Side-chain changes in a nanobody against a phage head closure protein

Target, a phage head closure protein (possibly one domain of it): MMPREVISFQRAETVRSDSGQRVKKWEPVPVLTNIPAERRKRKVSNDVTLNAKEEFIDLSITFWVRYDESITDNLRIIYNGQIYRILDIDRKFHDNSCLITCVKVND

Starting nanobody: QVQLQESGGGLVQPGGSLRLSCAASGFDFILWDMYWVRQAPEKGLEWVSTIELFKGSTYYADSVKGRFTVSRDNAKNTLYLQMNSLKPEDAAQYYCAKESLGLQYSGIGYRGQGTQVTVSS

Computed backbone of the complex, before any changes:
């Protein structure tokens, strides 16, 4: 493993705004902040899970990171100041790692 | 361009039902949390329901919990709100809204023109 990237995860907490509206406040997940990752090249996959989301595969990035139990699909990724939505988490038990496929989103 | 068009409002009696629809275009619908909000005369905007991206979790304001059901059809880019057991206090202009992103906060963003729900005896 030769990680050359740094990524961070955020978790949403639902809070009330000053106007009383329910909004999501995104907080760092401390153990998943500025963690090393390897950017993996996308390829056509025979994995059924990735094929279920294939319309976004051409727009996606896959990161290889060390597994942590805090990594769940309700998080989002911050990479180079940009927001990425998690599409899939593929845990690799034999080397205790994860492949995380995500897509950049813009408002 | 983001476009949201609500429909399905109308006049119903107390205890009646309506199903609202929201047709979405101009963005990748499946990747965004979607919301229903409403505004009654002389009142501010009130959050009604959230459905998370994909086939995600649903959340409801206490005032509608158990009576309203939000759903999404990602193949048709359409958001729905099934409203049962309607009460006079549910009368409002109903809007669907797309999530707005921020590095620190995200929540209710762009909304459509709305559809009117009137409940009268």
């Amino acid at each position: 493993m030769m990680p050359r990237e740094v990524i961070s995860f955020q978790r949403a907490e639902t809070v009330r705004s000053d106007s009383g509206q329910r909004v999501k406040k995104w907080e760092p997940v401390p153990v998943l902040t500025n963690i090393p990752a390897e950017r993996r090249k996308r390829k056509v996959s025979n994995d059924v899970t990735l094929n279920a989301k294939e319309e976004f595969i051409d727009l996606s990035i896959t990161f290889w990171v060390r597994y942590d139990e805090s990594i769940t699909d309700n998080l989002r990724i911050i990479y180079n100041g940009q927001i990425y939505r998690i599409l899939d988490i593929d845990r690799k038990f034999h080397d205790n790692s994860c492949l995380i496929t995500c897509v950049k989103v813009n408002d | 361009q983001v476009q949201l068009q609500e429909s399905g409002g109308g006049l119903v009696q107390p205890g009646g039902s309506l199903r609202l629809s929201c047709a979405a275009s101009g963005f990748d619908f499946i990747l965004w949390d979607m919301y229903w909000v409403r505004q009654a005369p002389e009142k501010g905007l009130e959050w009604v329901s959230t459905i998370e991206l994909f086939k995600g979790s649903t959340y409801y304001a206490d005032s509608v919990k158990g009576r309203f059901t939000v759903s999404r059809d990602n193949a048709k880019n359409t958001l729905y709100l099934q409203m049962n057991s309607l009460k006079p206090e549910d009368a409002a202009q109903y809007y669907c809204a797309k999530e707005s992103l921020g590095l620190q906060y995200s929540g209710i963003g762009y909304r459509g023109q709305g559809t009117q729900v009137t409940v009268s005896s």

The site lay mostly on the target's strands. It included a nonpolar patch (Phe56, Ile83, Leu87, Val103, Val105), the basic Lys24, Arg76 and Arg85, and the acidic Asp107. Numbering is sequential along each chain rather than by an antibody scheme, and all changes were in the nanobody. Every structure and binding outcome here was computed, not measured.

1. Leu53→Arg/Lys98→Arg. Leu53 in CDR2 rested against target Arg85, and Lys98 in CDR3 formed a salt bridge with target Asp107. Computed binding held about level, so the start remained the working design. Arg98 kept the bridge, while Arg53 brought its positive charge near target Lys24 and Arg85. A new backbone hydrogen bond from binder Leu31 to Arg85 may have offset the repulsion.

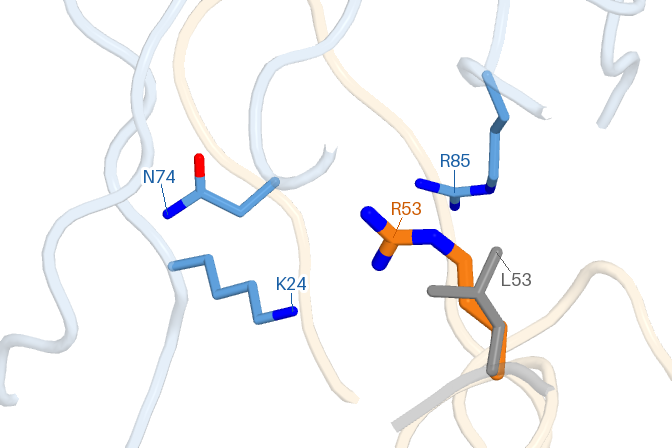
Leu53→Arg, with the old side chain gray, the new one orange, and target Lys24, Asn74 and Arg85 blue. Only one of the repeated predictions is pictured each time, with dashes for its possible hydrogen bonds; the description keeps to bonds found in a majority of the models.

2. Asp28→Glu. This CDR1 aspartate lay against target Phe56. Predicted affinity hardly moved, and Asp stayed. The longer glutamate only grazed the ring, suggesting that this contact mattered little.

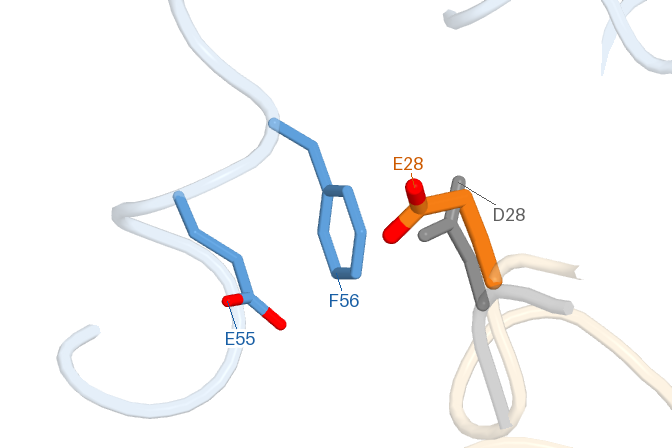
Asp28→Glu beside target Glu55 and Phe56.

3. Phe54→Trp. In CDR2, Phe54 touched target Lys53 and Leu87. The mutant was inferior by the score and was dropped. Tryptophan kept Leu87 but traded Lys53 for target Phe56, so the larger ring perhaps sat less comfortably in this version of the loop.

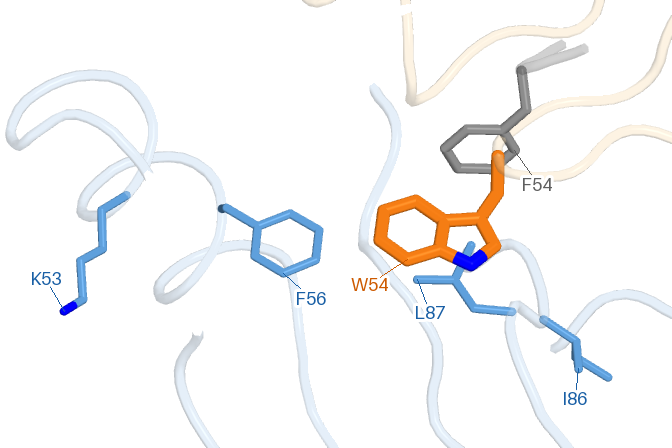
Phe54→Trp among target Lys53, Phe56 and Leu87.

4. Ile30→Tyr/Tyr105→Val. Ile30 in CDR1 contacted target Phe56, and Tyr105 in CDR3 lay along target Lys25. Computed binding went down, and neither change was kept. Tyr30 packed against target Phe56 and Leu87 and hydrogen-bonded to the Phe56 backbone, while Val105 shifted to target Val23. Binder Leu31 lost Phe56, so lost packing may have outweighed the gains.

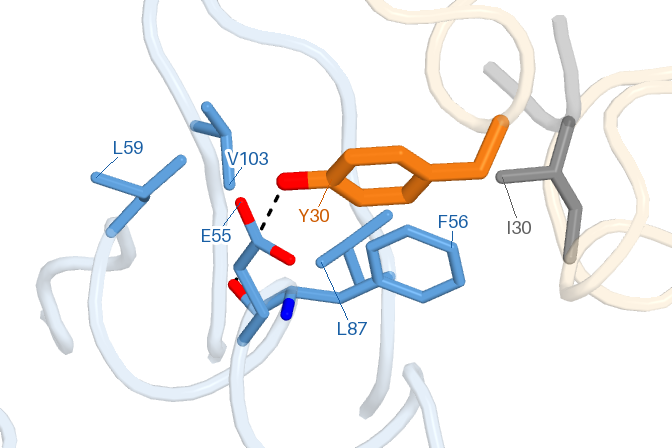
Ile30→Tyr near target Phe56, Leu87 and Val103.

5. Gly102→Phe/Ile108→Glu. Within CDR3, the Gly102 backbone hydrogen-bonded to target Arg76, and Ile108 brushed target Gln21. By the model, this mutant was far less likely to bind, and it was discarded. It could not be placed reliably on the target. A bulky ring replacing glycine might have distorted the loop, though the added charge could also have been responsible.

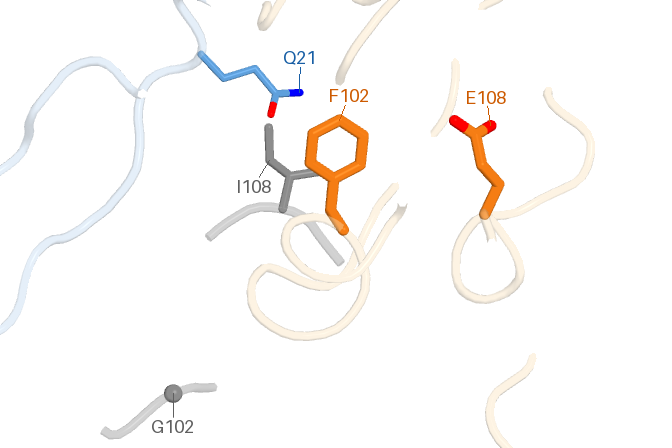
Gly102→Phe/Ile108→Glu laid onto the working design's pose, with target Gln21.

6. Trp32→Tyr/Leu53→Ala. Trp32 in CDR1 covered target Val105, Asn106 and Asp107, while Leu53 met target Arg85. Predicted affinity was far higher, and this became the working design. Tyr32 kept Val105 and hydrogen-bonded to the Asn106 backbone. Ala53 scarcely reached Arg85, which binder Phe54 now contacted. The new bond, reduced crowding or both may have helped.

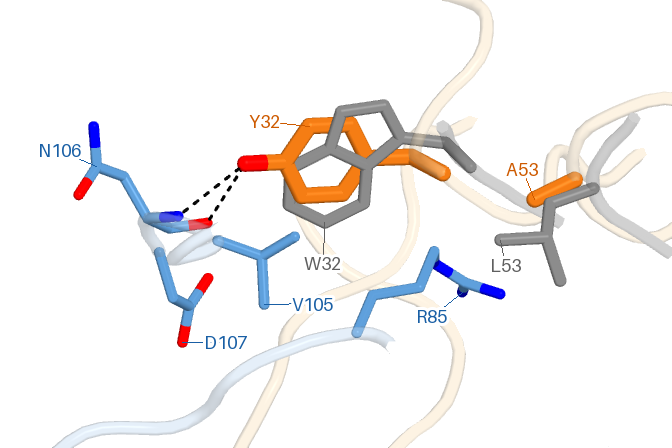
Trp32→Tyr/Leu53→Ala with target Arg85, Val105, Asn106 and Asp107.

7. Tyr32→His/Ser106→Glu. Tyr32 held target Val105 and Asn106. Ser106 in CDR3 paired backbones with target Lys24 and hydrogen-bonded to target Trp26. Computed binding fell sharply, and the pair was rejected. His32 kept its hydrogen bond but lost Val105, while Glu106 kept its bonds and added packing. Elsewhere, binder Asp33 gained a salt bridge to target Arg85, but binder Asp28 and Ser100 lost contacts. Poorer cover of Val105 or a charge at 106 could have been costly.

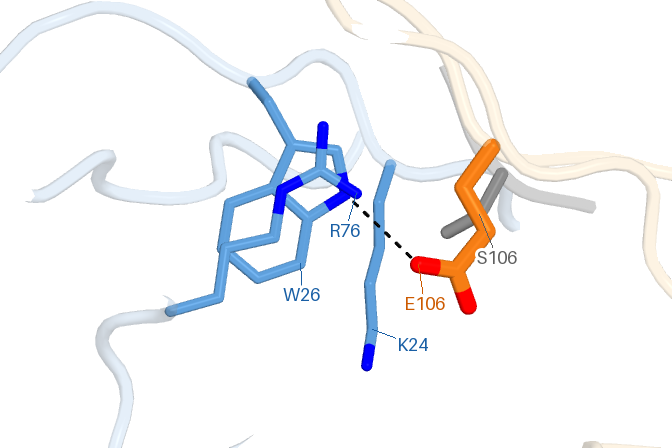
Ser106→Glu beside target Lys24, Trp26 and Arg76.

8. Asp28→Glu. In the updated working design, Asp28 still touched target Phe56. The two designs were comparable by the score, and Asp was retained. Glu28 maintained the packing, and binder Leu103 lost its backbone bond to target Arg76 at no evident cost.

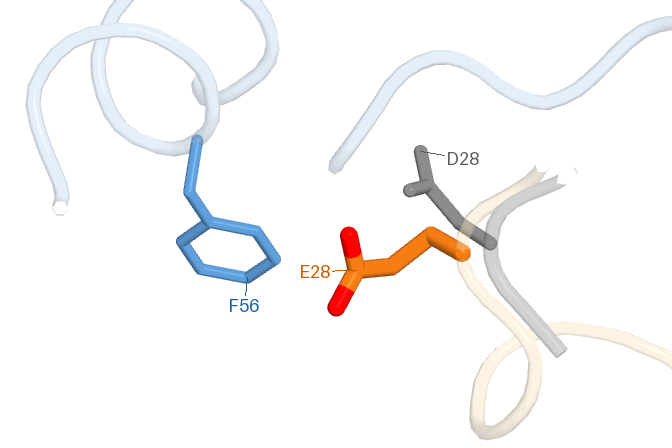
Asp28→Glu next to target Phe56.

9. Gly102→Ser. The glycine had engaged target Arg76 through its backbone. Computed binding went up, and Ser102 was carried forward. Serine made the same bond, so the contacts did not explain the gain. A small side chain may have steadied the loop, since glycine is unusually flexible.

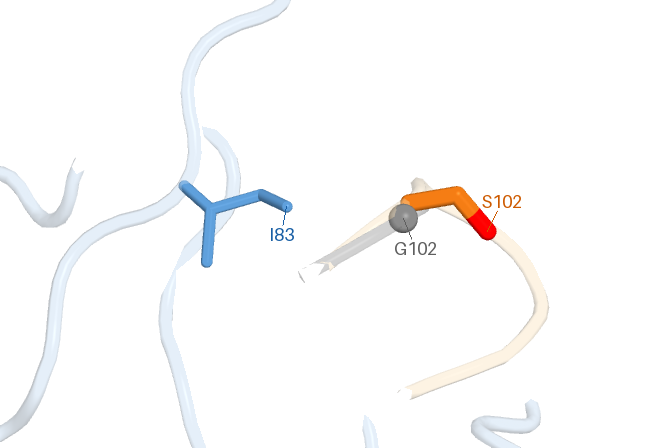
Gly102→Ser near target Ile83.

10. Tyr32→Met/Ala53→Met. Tyr32 sat on target Val105 and bonded to the target Asn106 backbone, while Ala53 skimmed target Arg85. The mutant was far inferior by the score and was set aside. Met32 kept only the packing, and Met53 leaned on Arg85. Binder Leu31 lost Val105 and binder Phe54 lost Arg85, so the missing hydrogen bond and disturbed neighbors were both plausible causes.

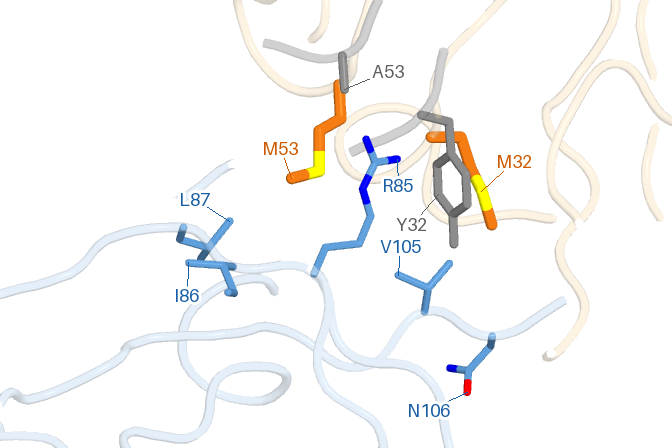
Tyr32→Met/Ala53→Met with target Arg85, Leu87, Val105 and Asn106.

11. Leu103→Ile/Tyr105→Asp. Leu103 in CDR3 nestled against target Ile78 and Ile83, with a backbone bond to target Gln10. Tyr105 covered target Val23 and Lys25. Predicted affinity was much lower, leaving the working design in place. No dependable complex emerged. Isoleucine's branching near the backbone, or the loss of the aromatic ring, might have spoiled the loop's fit.

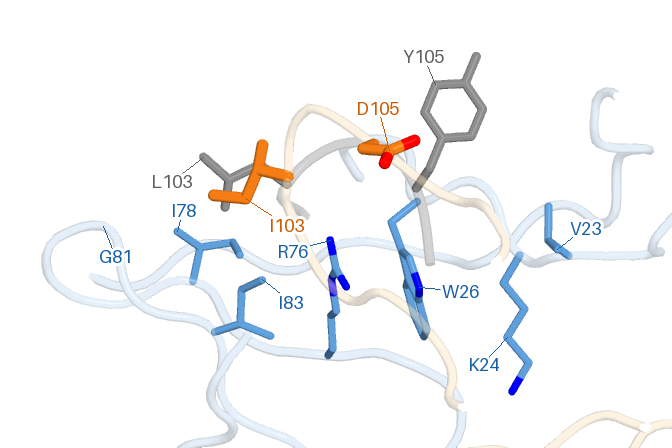
Leu103→Ile/Tyr105→Asp with target Val23, Trp26, Ile78 and Ile83.

12. Asp28→Glu. With binder Ser102 present, Asp28 again lay on target Phe56. The model rated the mutant about equally likely to bind, and it was not adopted. Glu28 kept that contact but approached the like-charged target Glu55, and binder Leu101 lost target Val105. Neither shift seemed to matter much.

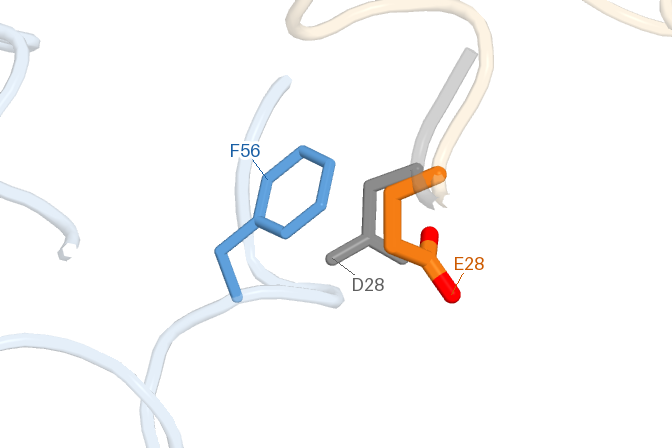
Asp28→Glu alongside target Phe56.

13. Ser106→Glu. The serine bonded to target Trp26 and the target Lys24 backbone. Alone, this change made binding far less likely by the model, and Ser stayed. The mutant's position on the target was uncertain. Where two backbones pair closely, a long charged side chain probably fits poorly, which could also account for much of mutant 7's decline.

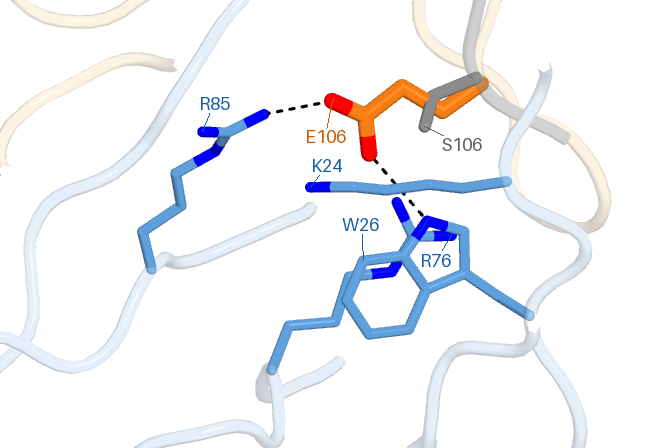
Ser106→Glu among target Lys24, Trp26, Arg76 and Arg85.

14. Leu31→Trp/Ser100→Lys. Leu31 in CDR1 contacted target Phe56, Val103 and Val105, while Ser100 in CDR3 only just reached target Asp107. Predicted affinity was lower, and both changes were dropped. Trp31 added target Arg85 and Leu87 to its partners, and Lys100 formed no salt bridge with Asp107. The contacts left the decline unexplained, though the bulky ring may have strained the fit.

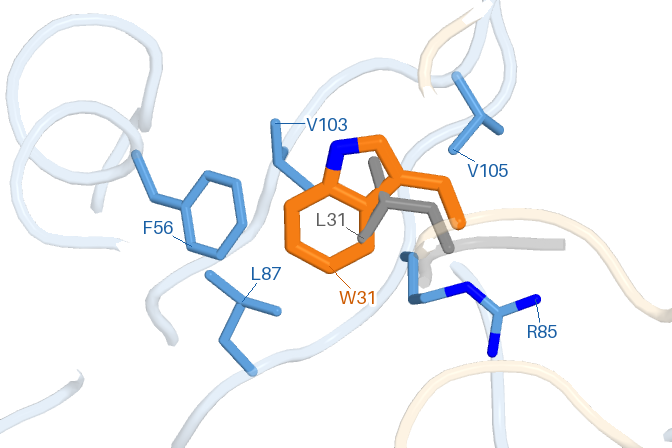
Leu31→Trp with target Phe56, Arg85, Leu87, Val103 and Val105.

15. Leu101→Met/Leu103→Asp. These CDR3 leucines shared target Ile83, with Leu101 also on target Val105 and Leu103 on target Ile78. Computed binding dropped steeply, so both leucines stayed. Met101 preserved its packing and gained a backbone bond to target Asp107. Asp103 made only backbone bonds, to target Gln10 and Arg76. Replacing nonpolar packing with a charge seemed the likelier cause, although neither change was tested alone.

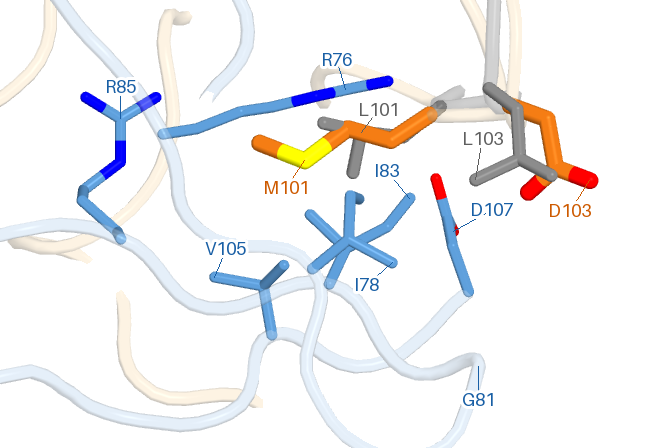
Leu101→Met/Leu103→Asp near target Arg76, Ile78, Ile83, Val105 and Asp107.

16. Phe54→Trp/Ile108→Pro. Phe54 touched target Lys53, Arg85 and Leu87, and Ile108 rested on target Gln21. Superior by the score, this mutant became the working design. Trp54 packed against target Phe56 and Leu87 and hydrogen-bonded to the Leu87 backbone, a bond absent in mutant 3. Pro108 made only glancing contacts. Binder Leu45, Ala53 and Leu101 gained contacts with target Gln21, Arg85 and Asp107 respectively, while binder Leu31 lost target Val105. Proline may have shaped CDR3, or Ala53 may have left room for tryptophan, but neither change could be credited separately.

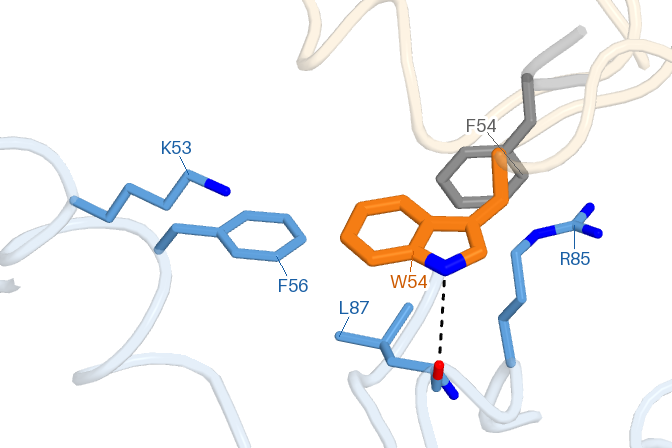
Phe54→Trp with target Lys53, Phe56, Arg85 and Leu87.

17. Leu31→Pro. Leu31 lay against target Phe56 and Val103, with a backbone bond to target Arg85. Predicted affinity was essentially unchanged, and Leu stayed. Pro31 touched target Phe56 and Val105 without that bond, and binder Leu101 lost its packing on target Asp107. A new contact from binder Ile30 to target Ala52 perhaps helped compensate.

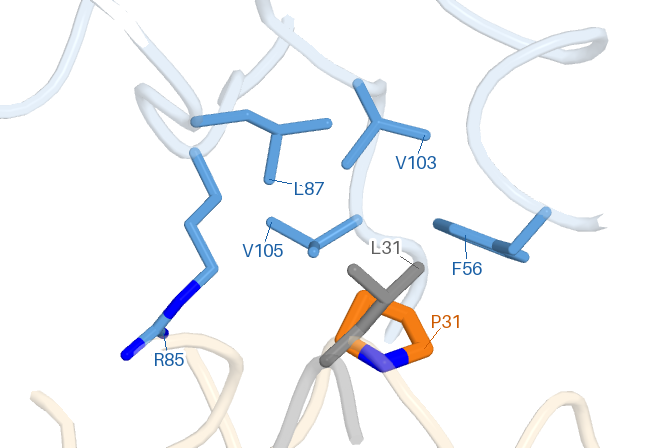
Leu31→Pro near target Phe56, Arg85, Val103 and Val105.

The best design overall was mutant 16, carrying Trp32→Tyr/Leu53→Ala/Phe54→Trp/Gly102→Ser/Ile108→Pro. Its predicted affinity was far higher than the start's, and its interface was modeled with confidence.

Final nanobody: QVQLQESGGGLVQPGGSLRLSCAASGFDFILYDMYWVRQAPEKGLEWVSTIEAWKGSTYYADSVKGRFTVSRDNAKNTLYLQMNSLKPEDAAQYYCAKESLSLQYSGPGYRGQGTQVTVSS

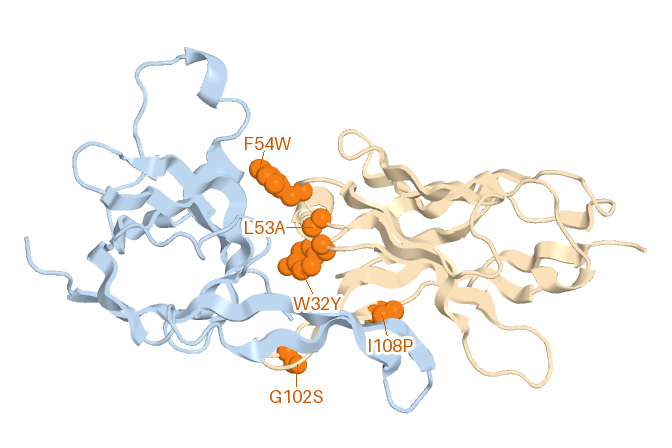
The final complex, with the target pale blue, the nanobody pale orange, and side chains that differ from the start as orange spheres.

Against this target, the predictions favored a CDR3 combining backbone hydrogen bonds with nonpolar packing. Leu101 and Leu103 covered the patch around target Ile83, Tyr105 lay on target Lys25, and Gln104 and Ser106 paired backbones with target Trp26 and Lys24. Small serines were preferred at binder positions 102 and 106. Binder Asp33, Glu52 and Glu99 supplied salt bridges to target Lys24 and Arg85, though they were never varied.

In the other loops, the predictions favored Tyr32, which both packed and hydrogen-bonded, together with a small Ala53. Trp54 belonged to the best combination but fared worse as a lone change to the start. Binder position 28 accepted either acid, and 31 accepted leucine or proline.

The clearest binder change to avoid was glutamate at 106. Pairs containing Phe102, replacing Leu103 or Tyr105, or putting His or Met at 32 also lowered computed binding. So did pairs placing larger aromatics at 30 or 31, despite their extra contacts.